# Designing a minibinder against a Nonomuraea WXG100 protein

The target was a WXG100 family type VII secretion target from Nonomuraea, possibly a single domain of it.

Target sequence: MADLMTDMVPNPLYEALREAEQKITPLIENATRAIEQSYKEFHSGRIWVGPTAKLFDAQLELHRSRVVRAGADILEDIREKMAGLPRQVDEKQALALTRQYDLR

Starting minibinder: MDVEELFELFARIDRRLSRVGLRSFLGELEEEMLEFLSVAETAESFAEARKEAEESGGPISDEELKEAMERGQRRNWRRLKAARDIVREQERRR

Modelled complex:
């Protein structure tokens, strides 16, 4: 039986974060694209006049910008966490991480 | 994608991130999306209603429009927040 302390395996936490990034990235991109498209269509071919129209337009731009920023920040957080992790760990450490974070 | 599906998705993403010891701006993403949608839905509804009113009885004053849109936006915001809260509670119980 192999000695678990001498075998190096992929870090299960690193792999879990990579999978999370892979699954989350297209969803964030779709959500932000939908917001951008909605904002653009709102202005397309429309005539908005008066202070109320300008107020609501400013609110749309504010929240659109914040949605885009928040989405980018989520992905950057994942990448920063991954960058701080070893790519491989020994089998004993891998088992401990799997149990600690309930991976797999 | 409808709103409930979006909030369910965000709840699942939050759980994945929390389980790996990562807090994120997901709450901020949800909140800003909720705000954007409440404003956009209100503005679209009132663009259509304003055209209809002008055809039948003449223009609404800007002050009346502002008050009506603010009421509509608060109503839409409450509806969207309730949907998010229901989804969050359902995901918490899983």
């Amino acid at each position: 039986m192999a000695d678990l302390m001498t075998d190096m395996v992929p870090n299960p936490l690193y792999e879990a974060l990579r999978e999370a990034e892979q699954k989350i990235t297209p969803l964030i991109e779709n959500a932000t694209r939908a917001i951008e498209q909605s904002y653009k269509e709102f202005h397309s071919g429309r005539i908005w006049v008066g202070p109320t129209a300008k107020l609501f337009d400013a609110q749309l731009e504010l929240h659109r910008s914040r949605v885009v920023r928040a989405g980018a920040d989520i992905l950057e957080d994942i990448r920063e966490k991954m960058a701080g992790l070893p790519r491989q760990v020994d089998e004993k450490q891998a088992l401990a991480l799997t149990r600690q974070y309930d991976l797999r | 994608m409808d709103v409930e599906e979006l909030f369910e998705l965000f709840a699942r993403i939050d759980r994945r991130l929390s389980r790996v010891g990562l807090r994120s701006f997901l709450g901020e993403l949800e909140e800003e999306m909720l705000e954007f949608l409440s404003v956009a839905e209100t503005a679209e509804s009132f663009a259509e209603a304003r055209k209809e009113a002008e055809e039948s009885g003449g223009p609404i004053s800007d002050e009346e429009l502002k008050e009506a849109m603010e009421r509509g936006q608060r109503r839409n915001w409450r509806r969207l927040k309730a949907a998010r809260d229901i989804v969050r509670e359902q995901e918490r119980r899983r």

All structures and binding changes below were computed by a model; none was measured.

## Helix 2 and the target surface around L60

Round 1 made replacements V39A and A43I in helix 2 of the starting design, the first template (the best design so far). V39 had touched target F56, Q59 and L60, and A43 target F42 and W48. With both in place, the modelled binder plausibly bound much worse. A39 met target H63 instead, and I43 lay against target S38 and L60. Both positions had left their aromatic partners, suggesting that the helix sat differently.

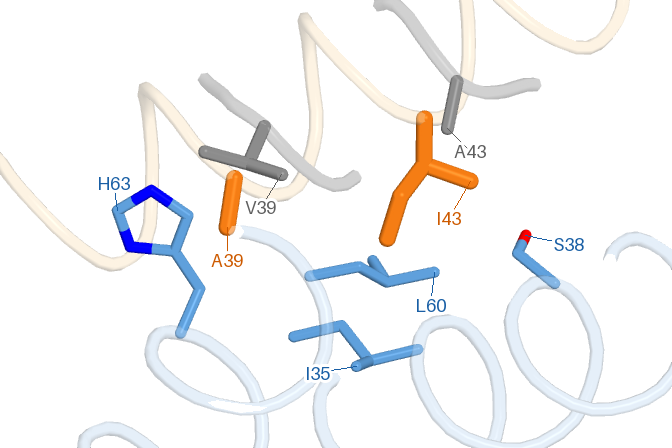
A43I and V39A near target I35, S38, L60 and H63, with the old binder laid onto the new pose (old side chains gray, new ones orange, target residues blue). The close-ups each come from a single predicted structure, whose polar contacts are dashed; the text counts only contacts that most of the models share.

Round 2 tried E35Q and F36N. E35 had rested on target H63, while F36 nestled among target I35, S38, Y39, L60, H63 and R64. This binder was predicted to grip less well. Q35 kept its contact, but N36 reached only target I35 and H63, plus a hydrogen bond to the L60 backbone. That bond probably could not repay the loss of a broad, buried ring.

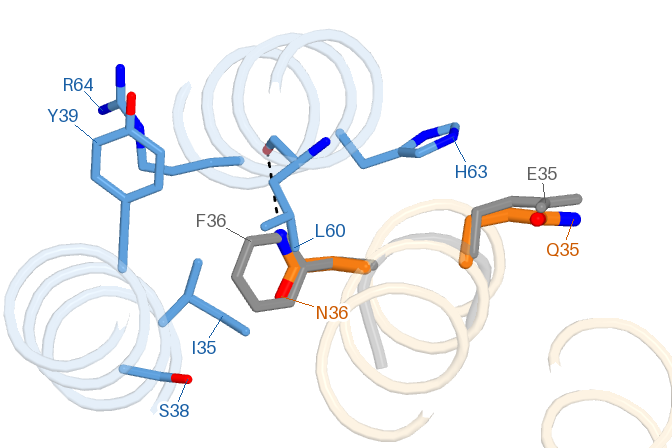
F36N and E35Q beside target I35, S38, Y39, L60, H63 and R64.

Round 3 paired A43M with L65Q in helix 3. A43 had touched target F42 and W48, and L65 target T52. According to the prediction, the variant bound better, and it became the template. M43 kept alanine's partners and added target F56, D57 and L60, while Q65 stayed on target T52. A long, flexible side chain may fill this aromatic patch better than alanine, although neither replacement was tested alone.

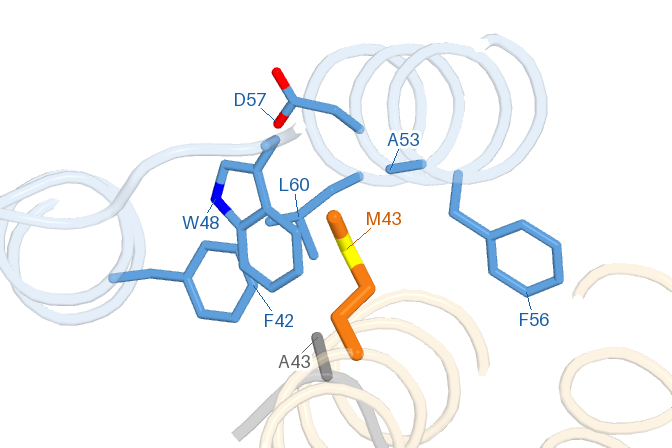
A43M among target F42, W48, F56, D57 and L60.

Round 4 combined R12T, R16K, L29K and M43L. In helix 1, R12 had touched target L27, and R16 target K23 and I24. In helix 2, L29 had covered target V67, A70 and I74, and M43 the aromatic patch. The result was a much looser predicted binder than the template. No reliable pose emerged, so contacts could not explain it. Lysine's charge on the nonpolar surface facing position 29 was one suspect.

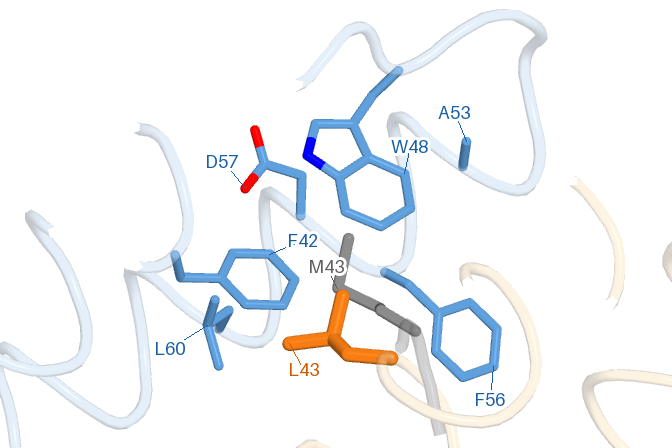
M43L laid onto the earlier design's pose, near target F42, W48, F56 and L60.

Round 5 introduced L17M and V39I. L17, in helix 1, had leaned on target I74 and I78, and V39 on target F56 and L60. With these in place, computed binding fell sharply. M17 kept only target I74, and I39 traded target F56 for Q59. Both replacements preserved hydrophobicity, so shape probably mattered at one or both sites.

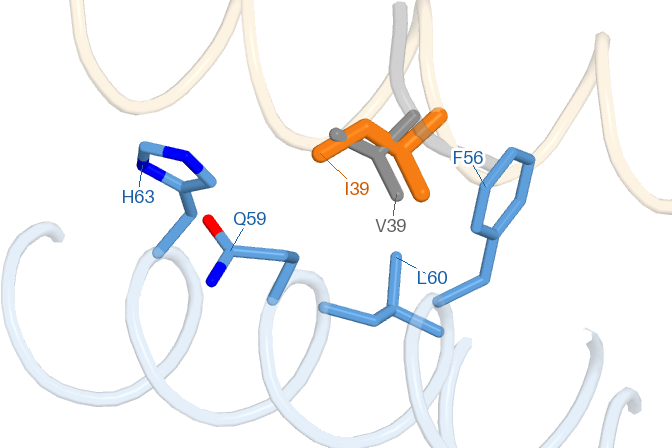
V39I beside target F56, Q59, L60 and H63.

Round 6 tested R19L and M43D. R19 had only grazed target Y101 and L103, whereas M43 lay against target F42, W48, F56, D57 and L60. Checked in silico, the pair looked like a major downgrade. The model could not place the binder with confidence. Aspartate would be costly to bury among aromatic rings and might also repel target D57.

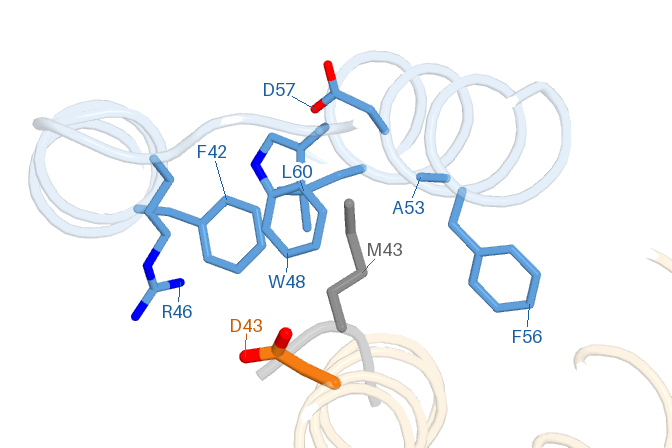
M43D laid onto the earlier design's pose, near target F42, W48, F56 and D57.

## Along the target helices, from T52 to I78

Round 7 brought M1Q, R12M, L29T and E70L. M1 had touched target I35, R12 target L27, and L29 target V67, A70 and I74, while E70 skimmed target F56. In the model, this binder plausibly bound far worse. M12 kept target L27 and L70 settled on target F56, but Q1 only brushed target A34, and T29 retained just target A70. Threonine was perhaps too short and polar for that surface, though the other replacements may have contributed.

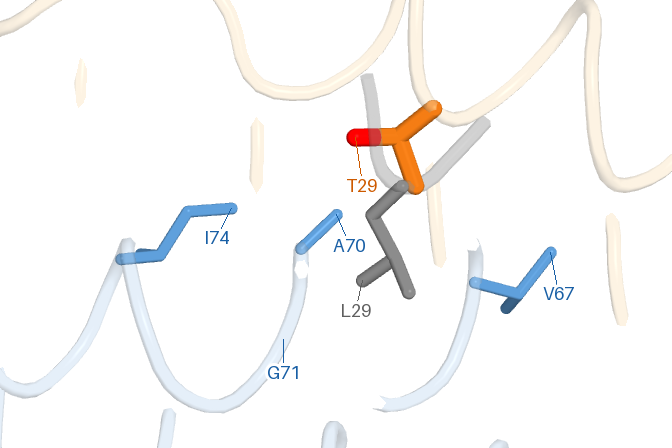
L29T facing target V67, A70, G71 and I74.

Round 8 made A40I and Q65R. A40 had lightly touched target F42 and L60, and Q65 had rested on target T52. The predicted grip weakened. I40 reached target L60, but R65 found no steady partner, and binder D62 lost its contact with target P51 and a backbone hydrogen bond to T52. Either larger side chain could have nudged helix 3 out of register.

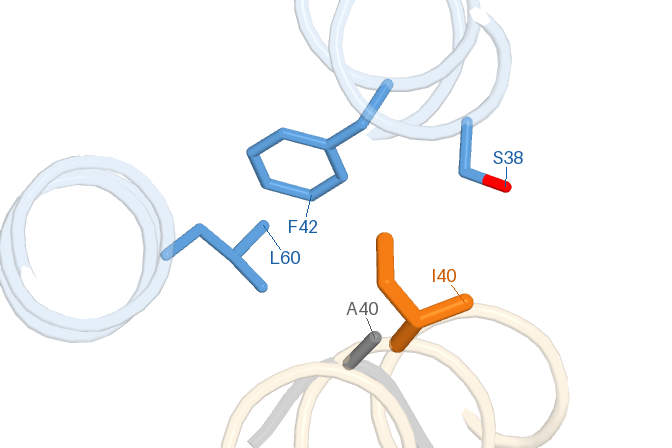
A40I near target S38, F42 and L60.

Round 9 tried L17I and E32F. L17 had touched target I74 and I78. E32 had hydrogen-bonded to target H63, formed a salt bridge with target R66 and lain against R66 and V67. According to the prediction, the variant bound far worse than the template, with no trustworthy pose to inspect. Phenylalanine cannot supply glutamate's polar bonds, a likely cost, and isoleucine's branching may also have fitted poorly.

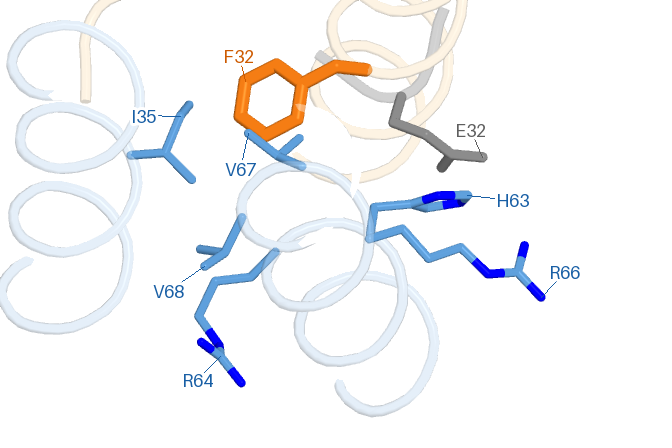
E32F laid onto the earlier design's pose, near target H63, R66 and V67.

Round 10 paired L17S with E44P. L17 had sat on target I74 and I78, while E44 touched target F42 and formed a salt bridge with target R46. The resulting binder was computed to be much looser. S17 merely grazed target I24, and P44 had no lasting contact. Serine probably left nonpolar surface uncovered, and proline, lacking a backbone NH, may have distorted helix 2.

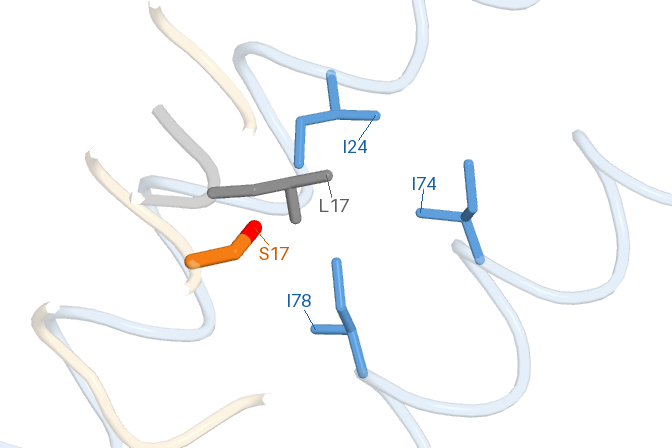
L17S beside target I24, I74 and I78.

Round 11 introduced E28D and L29A. E28 had touched target A70, and L29 target V67, A70 and I74. With these in place, predicted binding fell. D28 made no steady contact, and A29 scarcely reached target V67 and A70. The shorter side chains apparently could not span the gap between the helices.

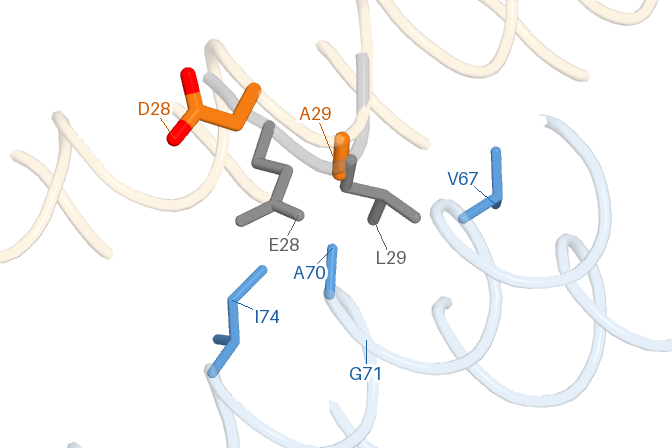
L29A and E28D facing target V67, A70, G71 and I74.

Round 12 combined F25H, M33E, E35V and F36L along helix 2. F25 had touched target I74 and D77, M33 target I35 and V67, and E35 target H63, while F36 filled its pocket. In silico, the set looked like a downgrade. H25 hydrogen-bonded to target D77 and V35 kept target H63, but E33 lost target I35, and L36 missed target S38 and Y39. Lost packing plausibly outweighed the new hydrogen bond.

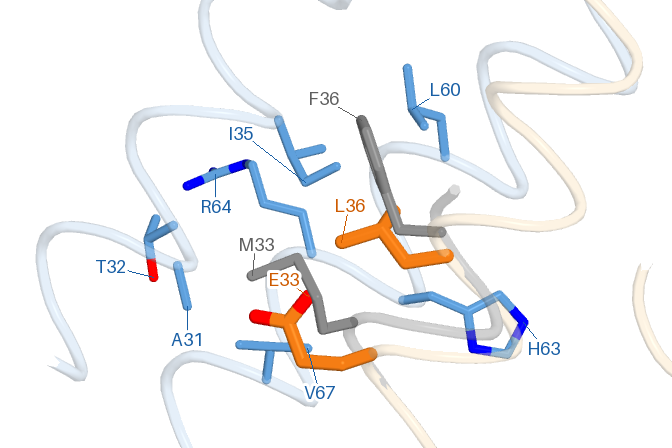
F36L and M33E near target I35, L60, H63, R64 and V67.

## Helix 1 and its neighbours on helix 2

Round 13 tested R16W, R19F, M33Q and E70Y. R16 had lain on target K23 and I24, and M33 on target I35 and V67. R19 had skimmed target Y101 and L103, and E70 target F56. With these replacements, the modelled binder plausibly bound much worse. Its pose was too uncertain to show why, though the added aromatic bulk may have been hard to accommodate.

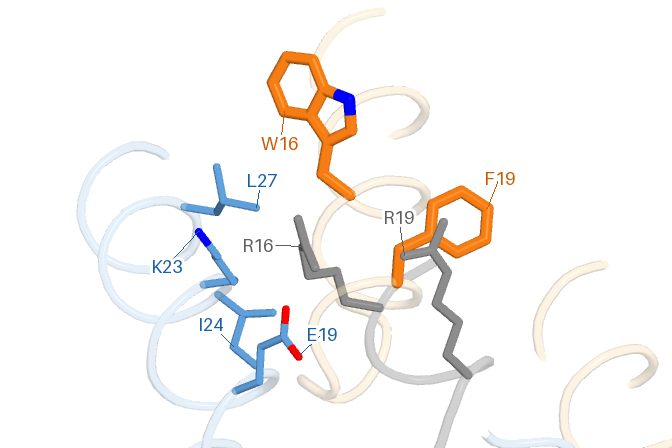
R16W and R19F laid onto the earlier design's pose, near target E19, K23, I24 and L27.

Round 14 made L6G and E32D. L6 had touched target A31, and E32 had engaged target H63, R66 and V67. This binder was predicted to grip far less well. G6 lost steady contact, and D32 kept the salt bridge to target R66 but not the hydrogen bond to H63 or the contact with V67. Glutamate's reach may matter as well as its charge, although glycine could also have destabilized helix 1.

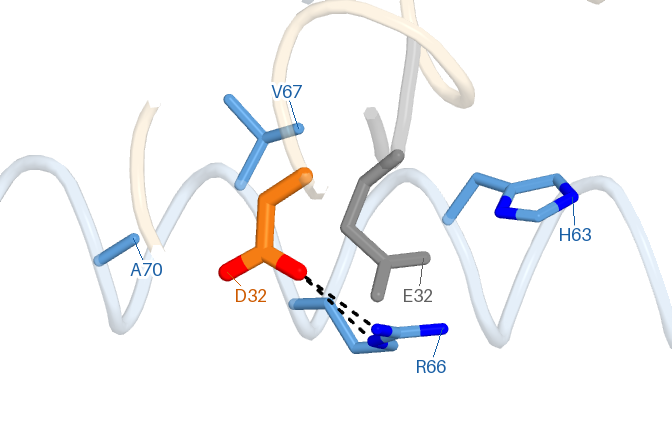
E32D beside target H63, R66, V67 and A70.

Round 15 tried R16E and F36M. R16 had touched target K23 and I24, and F36 target I35, S38, Y39, L60, H63 and R64. The prediction had this variant binding far worse than the template. E16 kept the same partners, whereas M36 held only target I35 and H63. As with asparagine and leucine, the pocket seemed underfilled, but the charge reversal at position 16 could have added to the loss.

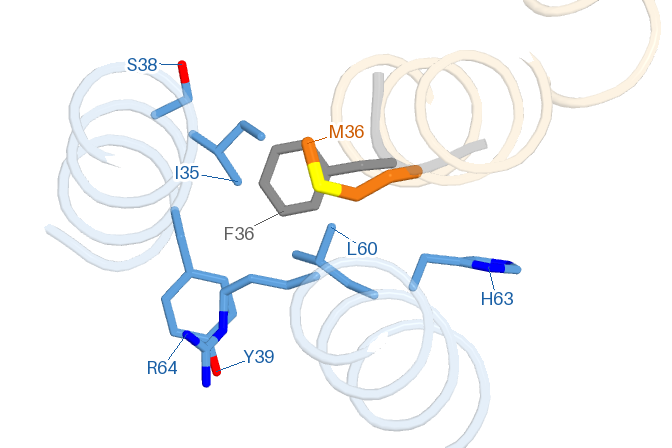
F36M among target I35, S38, Y39, L60, H63 and R64.

Round 16 brought R16L, M33T, E44Q and F46V. R16 had touched target K23 and I24, M33 target I35 and V67, and E44 target F42 and R46, while F46 had no steady partner. The result was a tighter predicted binder, which became the template. L16 kept target K23 and I24, T33 and Q44 only grazed the old partners, and V46 stayed off the target. The contacts did not clearly explain the gain. Leucine may have preserved packing while removing a positive charge beside target K23, but it was never isolated, and other variants without that charge had fared badly.

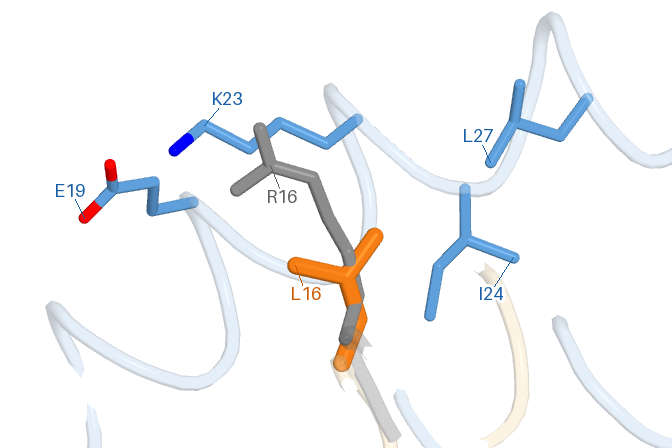
R16L beside target E19, K23, I24 and L27.

Round 17 paired R12M with L37I. R12 had rested on target L27, and L37 had just reached target I35. With these in place, computed binding fell. M12 still touched target L27, and I37 had no steady contact. Contacts elsewhere were both gained and lost, leaving no clear cause.

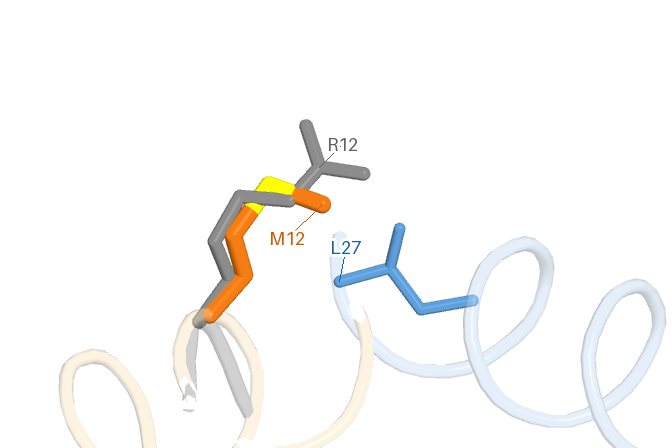
R12M next to target L27.

## Helix 2 and the target surface around A70

Round 18 combined R19L, L29M, E35V and A47M. R19 had skimmed the target's tail, Y101 to R104. L29 had covered target V67, A70 and I74, E35 target H63, and A47 target W48. Checked computationally, this looked like a large downgrade, and the pose shifted. L19 met target Y101 and M47 moved to target E41 and F42, but M29 only brushed target R66 and A70, and V35 lost its contact. Either methionine may have pushed the helix from its seat.

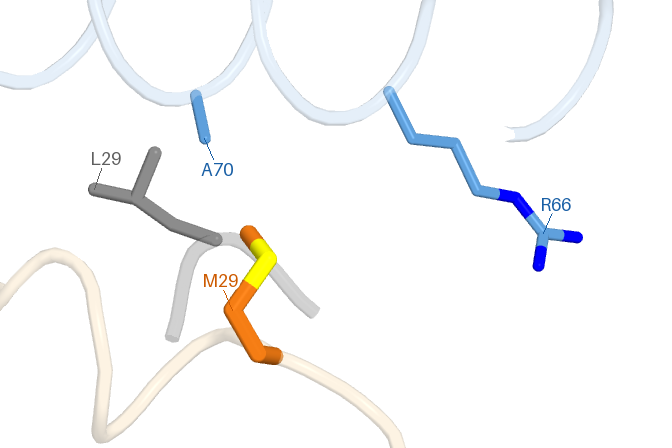
L29M near target R66 and A70, with the old binder laid onto the new pose.

Round 19 tested L16T, F25W, T33I and L37Y. L16 had touched target K23 and I24, and F25 target D73, I74 and D77. T33 had grazed target I35 and V67, and L37 target I35. In the model, this binder plausibly bound much worse. W25 hydrogen-bonded to target D77 but left D73, I33 met target V67, and Y37 met target I35, while T16 exchanged its partners for target A20. Losing leucine's packing may have outweighed the new contacts, though no replacement could be singled out.

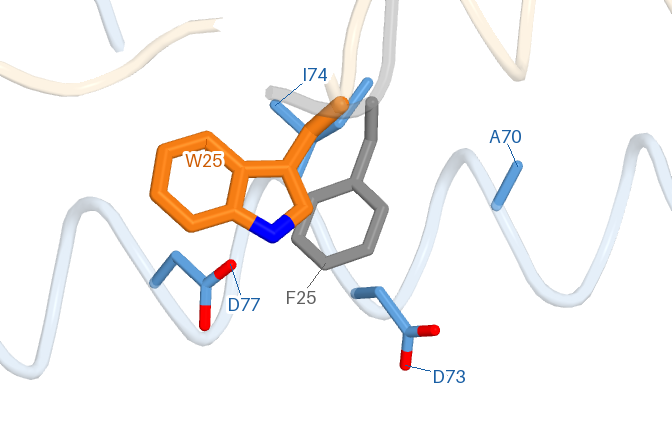
F25W beside target A70, D73, I74 and D77.

## The whole interface

The best design came from round 16. It carried A43M and L65Q from round 3, together with R16L, M33T, E44Q and F46V, and it was predicted to bind better than the start, with a confidently modelled interface.

Final sequence: MDVEELFELFARIDRLLSRVGLRSFLGELEEETLEFLSVAETMQSVAEARKEAEESGGPISDEEQKEAMERGQRRNWRRLKAARDIVREQERRR

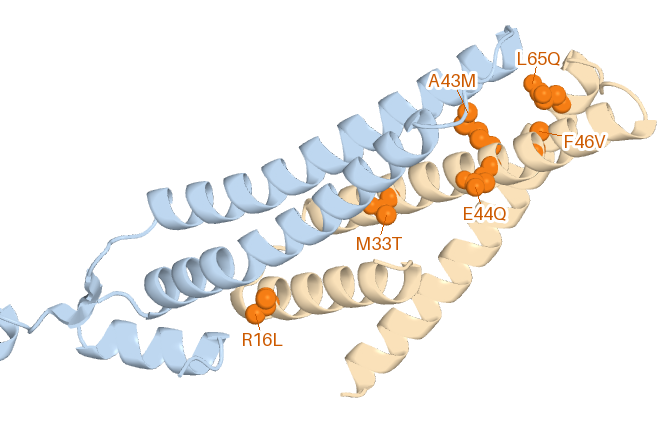
The final complex, with the target pale blue, the binder pale orange and the side chains that differ from the start as orange spheres.

Replacements always came in groups, so preferences at single positions remain inferences. The predictions favored a closely fitted, mostly nonpolar stripe along binder helix 2: leucine at 29 on target V67, A70 and I74, phenylalanine at 36 between target I35, Y39 and L60, valine at 39 on target L60, and methionine at 43 against target F42, W48 and F56. Within that stripe, they favored glutamate at 32, long enough to reach both target H63 and R66.

On the flanks, the favored binder had L16 beside target K23 and I24, L17 on target I24, I74 and I78, and F25 across target D73, I74 and D77. In helix 3, binder D62 hydrogen-bonded to target T52.

The predictions disfavored designs that put charge at binder positions 29 or 43, shortened 17, 29, 32 or 36, or placed glycine or proline in the contacting helices. Even conservative hydrophobic swaps at 17, 29 and 39 appeared only in weaker designs, and new hydrogen bonds from 25 or 36 did not rescue variants that gave up packing.